Designing an antibody Fv against a DUF1918 domain-containing protein

The target is a DUF1918 domain-containing protein: MFQAGDEVRITSCEDDPRATGRTGRIVDEVPPGPLTGGRWTVNGISLFIGPALCHTHELRKTGRRRPR

The starting Fv, with its heavy chain (HC) and light chain (LC) each numbered sequentially: VH: EVQLVQSGAEVKKPGESLKISCKGSGYYFPYYFIGWVRQMPGKGLEWMGDIFIAHGFTYYSEKFKVQVTISADKSISTAYLQWSSLKASDTAMYYCARIERGGLFALKYWGQGTLVTVSS VL: DIVMTQTPLSLSVTPGQPASISCRSSQSLLLSGGHTFLHWYLQKPGQSPQLLIYEASKRAEGVPDRFSGSGSGTDFTLKISRVEAEDVGVYYCMQSLEMPYTFGQGTKVEIK

All structures and outcomes here come from comparing computed predictions, and none is measured.

Incorporating F to H at HC position 57 and L to Q at LC position 97 is predicted to reduce affinity sharply. HC F57 lies against target V27, N43 and P51, and the LC L97 backbone hydrogen bonds to target R18. The mutant cannot be placed reliably, so lost hydrophobic packing is only a possible cause. The starting Fv remains the working design.

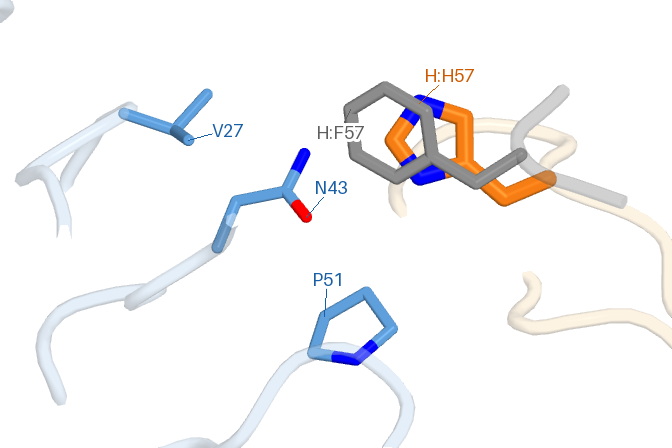
F to H at HC position 57 beside target V27, N43 and P51, with the old side chain gray, the new one orange and target residues blue. Each close-up shows one of several predicted models, with close polar atoms joined by dashes; a bond that most other predictions lack is treated as absent in the text.

Assuming the binder acquires I to P at HC position 53, the complex is expected to be more stable. Neither residue holds a target contact, but HC Y32 now reaches target L35 and T36, while LC S96 loses its backbone bond to target R18. Proline may act by reshaping the loops. This becomes the working design.

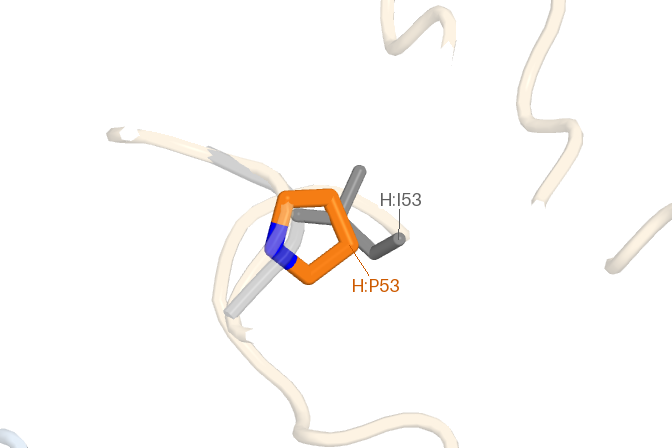
I to P at HC position 53, with no target residue close enough to draw.

When Y to F at HC position 32 and F to S at LC position 37 are introduced, predicted binding declines. HC F32 lets go of target L35 and T36, LC S37 lacks the old ring's contact with target R18, and nearby LC packing thins. Either mutation could be responsible, and neither is kept.

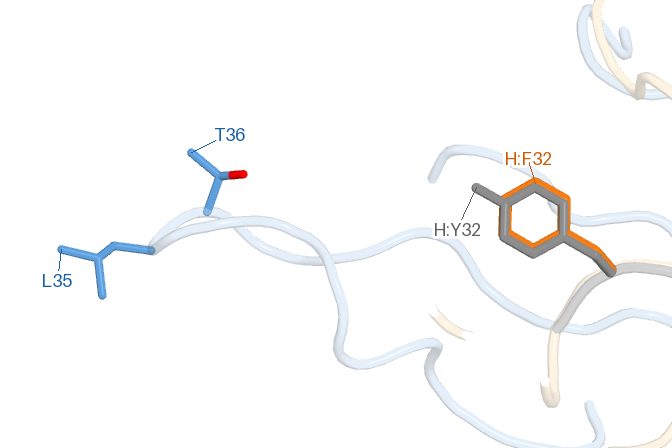
Y to F at HC position 32, with target L35 and T36.

Per the model, binding after G to S at HC position 56 moves neither up nor down appreciably. Neither residue engages the target, and added packing on target V27 and D28 may offset a lost contact with target T36. The glycine stays.

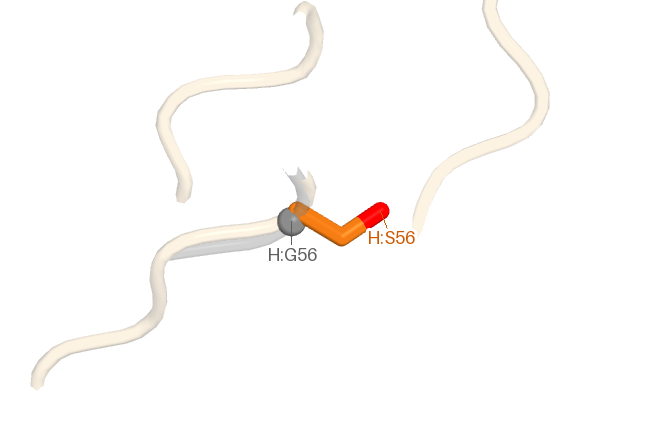
G to S at HC position 56, with no target residue in drawing range.

The predicted outcome for Y to H at HC position 28 with L to M at HC position 107 is a gain. The histidine still touches target P31 and adds a hydrogen bond to target T36, while LC M99 meets target F48. HC M107 has no steady contact but could contribute indirectly. Both mutations enter the working design.

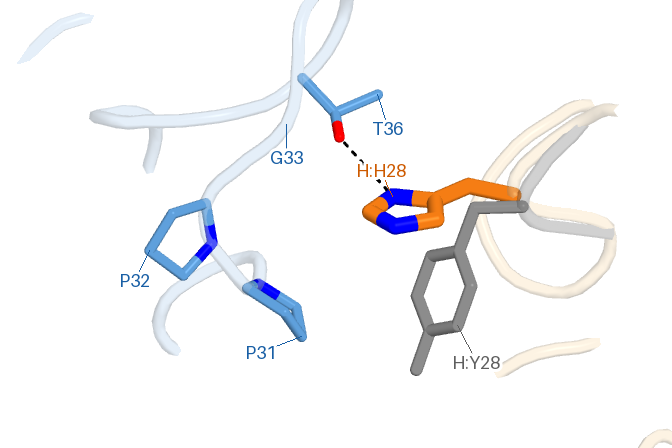
Y to H at HC position 28, with target P31, P32, G33 and T36.

Incorporating K to D at HC position 108 is expected to reduce affinity. Neither side chain settles on the target, although LC M99 parts from target F48. The local contacts do not explain the result, and the lysine stays.

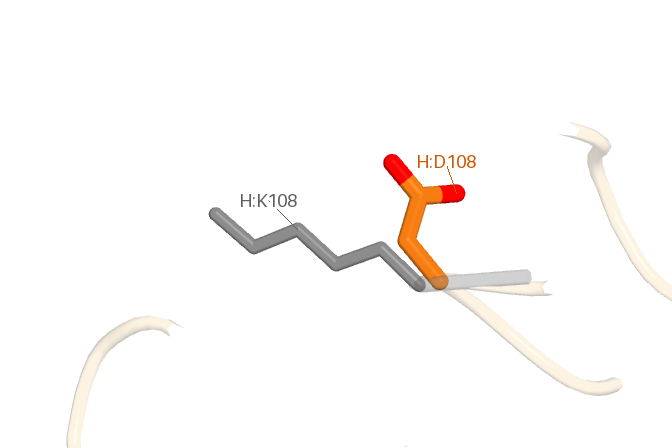
K to D at HC position 108, with no target residue near enough to show.

Assuming the binder acquires R to F at HC position 101 and H to F at LC position 35, the modelled complex is less stable. HC F101 still rests on target D15 and L53, and LC F35 on target P17. The likely cost is the arginine's salt bridge to target D15, which a neutral ring cannot form. Both mutations are dropped.

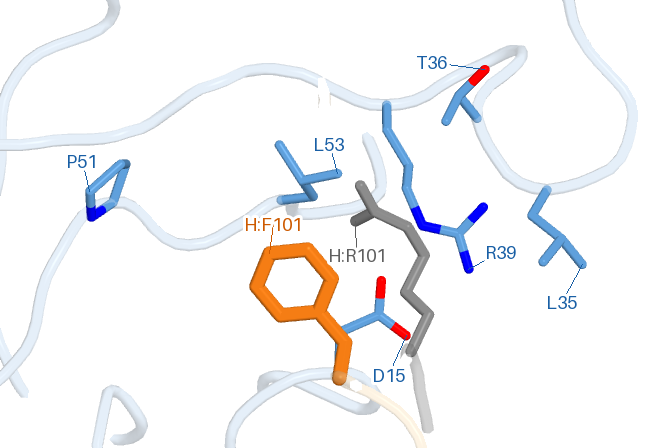
R to F at HC position 101, with target residues including D15, P51 and L53.

When Y to R at HC position 31 is introduced, predicted binding declines steeply. The tyrosine hydrogen bonds to target D28 and covers target V30, P31 and L53, a largely nonpolar patch that probably suits a ring better than a flexible, charged chain. No dependable structure emerges for the mutant, and the working design stands.

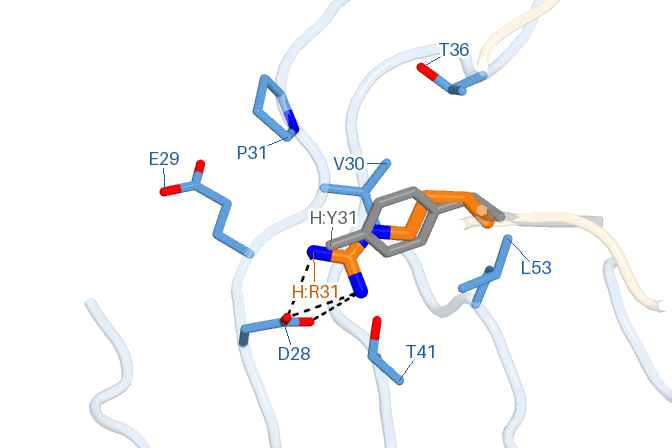
Y to R at HC position 31, with target residues including D28, V30, P31 and L53.

Per the model, binding after F to S at HC position 33 and S to R at LC position 96 moves upward. HC S33 gives up contact with target G50 and P51, while LC R96 forms a backbone hydrogen bond to target R18, which the serine only grazes. HC F52 gains target T41 and HC R101 gains target L35, though HC H28 loses its hydrogen bond and HC Y31 leaves target L53. Removing a bulky ring may let its neighbours settle, but the effects are not separated. Both mutations are carried forward.

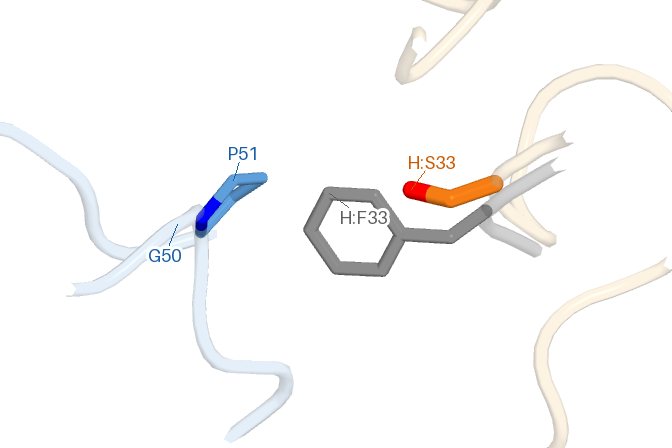
F to S at HC position 33, with target G50 and P51.

The computed outcome for Y to R at HC position 31 with F to M at HC position 52 is a large loss. The arginine lacks tyrosine's bond to target D28 and sits near target R39, where like charges may repel. The methionine keeps target P51 and L53 but misses T41. Neither is adopted.

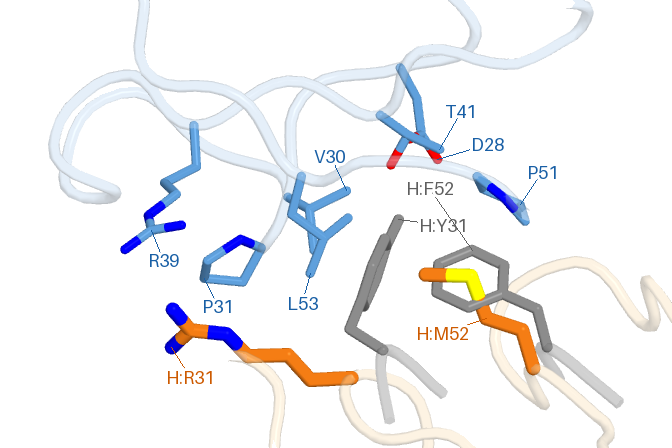
Y to R at HC position 31 and F to M at HC position 52, with target residues including D28, R39, T41 and P51.

Incorporating F to L at HC position 52 and G to D at HC position 102 is predicted to reduce affinity greatly. Leucine retains target P51 but falls short of T41 and L53. The aspartate, which finds no steady partner, replaces a glycine that brushes acidic target D15. Poorer packing and charge repulsion are both plausible, and the pair is discarded.

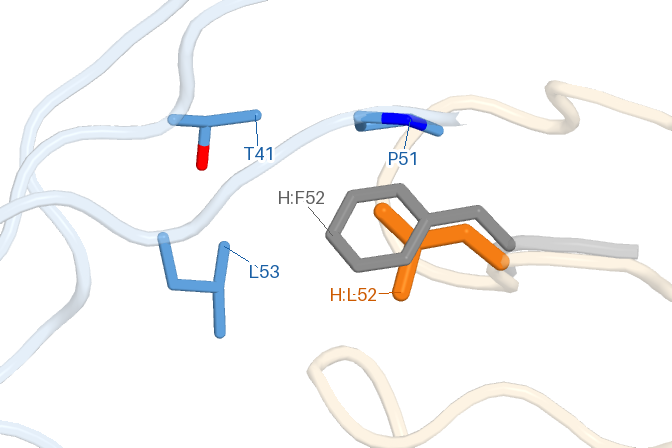
F to L at HC position 52, with target T41, P51 and L53.

Assuming the current working design acquires Y to R at HC position 31 alone, the complex is expected to be far less stable. Here arginine forms a salt bridge with target D28 and a hydrogen bond to target T41. However, it and HC H28 lose target P31, and HC F52 loses target T41 and L53. The new polar bonds apparently cannot repay that packing, so tyrosine stays.

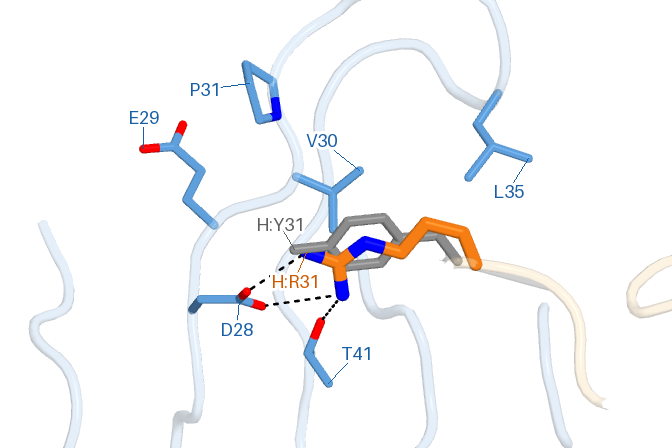
Y to R at HC position 31, with target residues including D28, V30, P31 and T41.

When F to Y at HC position 105 is introduced, modelled binding declines. The ring remains on target D16 and adds a hydrogen bond to it, but LC R96 loses its bond to target R18. The hydroxyl may cost more in shed water than it earns, and it is not kept.

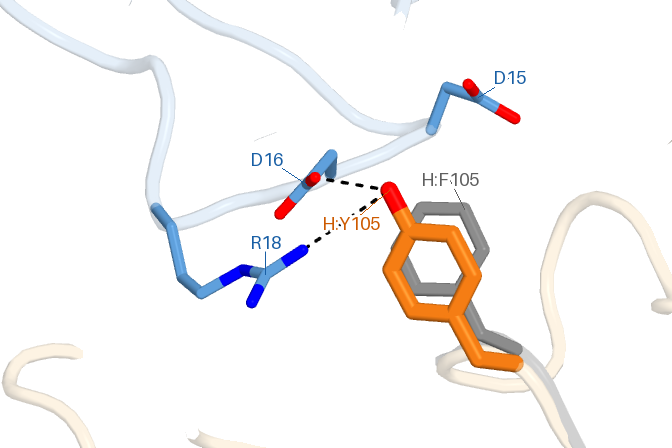
F to Y at HC position 105, with target D15, D16 and R18.

Per the model, binding after Y to F at HC position 31 moves sharply downward. The ring keeps target V30 and P31 and adds L53, but the hydrogen bond to target D28 disappears, as does HC H55's packing there. HC R101 also leaves target L35. The hydroxyl seems to matter as well as the ring, and tyrosine is retained.

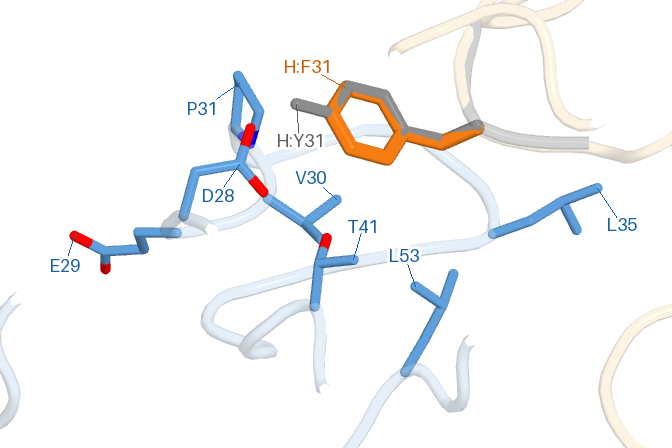
Y to F at HC position 31, with target residues including D28, V30, P31 and L53.

The predicted outcome for Y to H at HC position 32 with F to Y at HC position 105 is a loss. Histidine preserves the contact with target L35, and the new tyrosine again hydrogen bonds to target D16. The contacts show no clear cause, though HC Y105 also fares worse alone. The working design is unchanged.

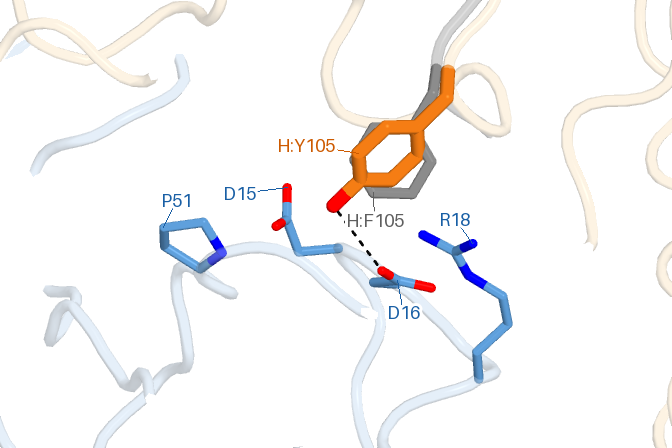
F to Y at HC position 105, with target D15, D16, R18 and P51.

Incorporating F to Q at LC position 37 is expected to reduce affinity. Packing against target R18 vanishes, as it does with serine, suggesting that this arginine favors a flat ring beside it. HC L104 and LC R96 also lose their contacts, although the HC G102 and G103 backbones gain bonds to target D15. The phenylalanine stays.

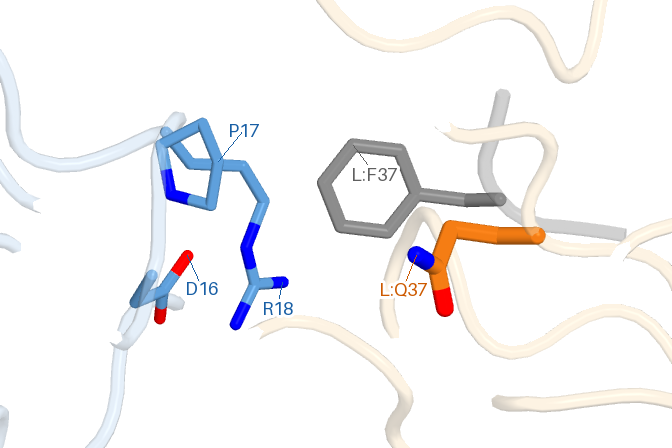
F to Q at LC position 37, with target D16, P17 and R18.

Assuming the binder acquires H to F at HC position 28 and R to S at LC position 96, the modelled complex is about as stable as before. Phenylalanine takes over the packing on target P31, and serine makes the same backbone bond to target R18, so neither contact seems to need the previous side chain. Contacts elsewhere shift both ways, and the mutations are not adopted.

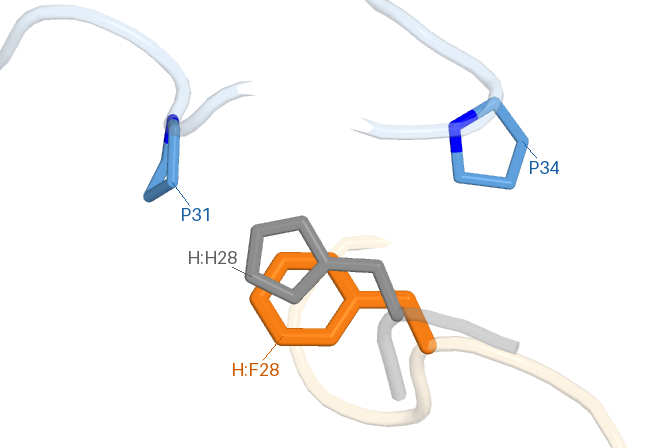
H to F at HC position 28, with target P31 and P34.

When R to F at HC position 101 and R to E at LC position 96 are introduced, predicted binding declines severely. Phenylalanine cannot replace HC R101's salt bridge to target D15 or its hydrogen bond to the target P51 backbone. With no trustworthy placement of the complex, the glutamate's part is unknown. Neither is kept.

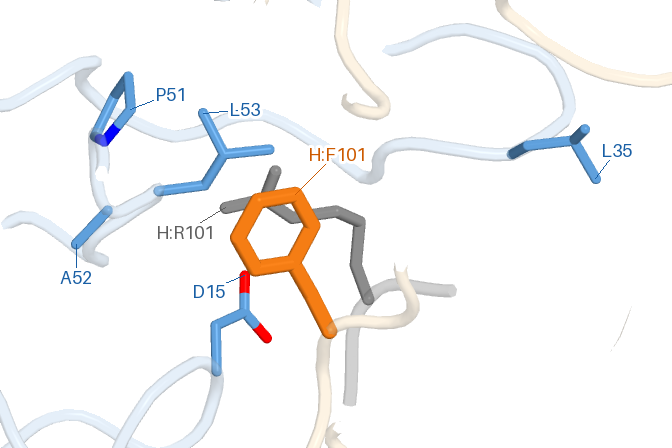
R to F at HC position 101, with target D15, L35, P51, A52 and L53.

The best design, predicted to bind far better than the start, carries HC H28, S33, P53 and M107 and LC R96: VH: EVQLVQSGAEVKKPGESLKISCKGSGYHFPYYSIGWVRQMPGKGLEWMGDIFPAHGFTYYSEKFKVQVTISADKSISTAYLQWSSLKASDTAMYYCARIERGGLFAMKYWGQGTLVTVSS VL: DIVMTQTPLSLSVTPGQPASISCRSSQSLLLSGGHTFLHWYLQKPGQSPQLLIYEASKRAEGVPDRFSGSGSGTDFTLKISRVEAEDVGVYYCMQRLEMPYTFGQGTKVEIK

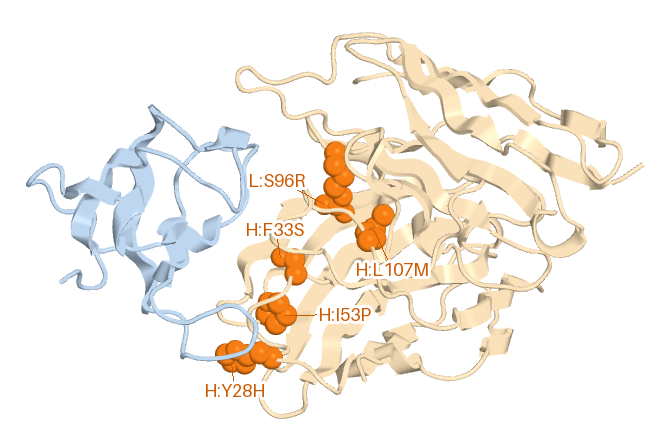
The whole final complex, with the target pale blue, the binder pale orange and side chains that differ from the start as orange spheres.

The predictions most clearly favor tyrosine at HC position 31, with its ring on target V30 and P31 and its hydroxyl on target D28. They also favor phenylalanine at HC position 105 against target D16 and at LC position 37 against target R18. Paired mutations suggest, less firmly, keeping HC R101 for target D15 and the HC F52 and F57 rings around target P51. HC position 28 appears to accept different rings, and LC position 96 bonds through its backbone. Positions without direct contact can help too, as HC P53 shows.

The predictions disfavor arginine or phenylalanine at HC position 31, aspartate at HC position 108, and smaller or more polar replacements for the retained interface phenylalanines. An extra hydrogen bond or salt bridge is no assurance of a predicted gain, especially when existing contacts are lost along with it.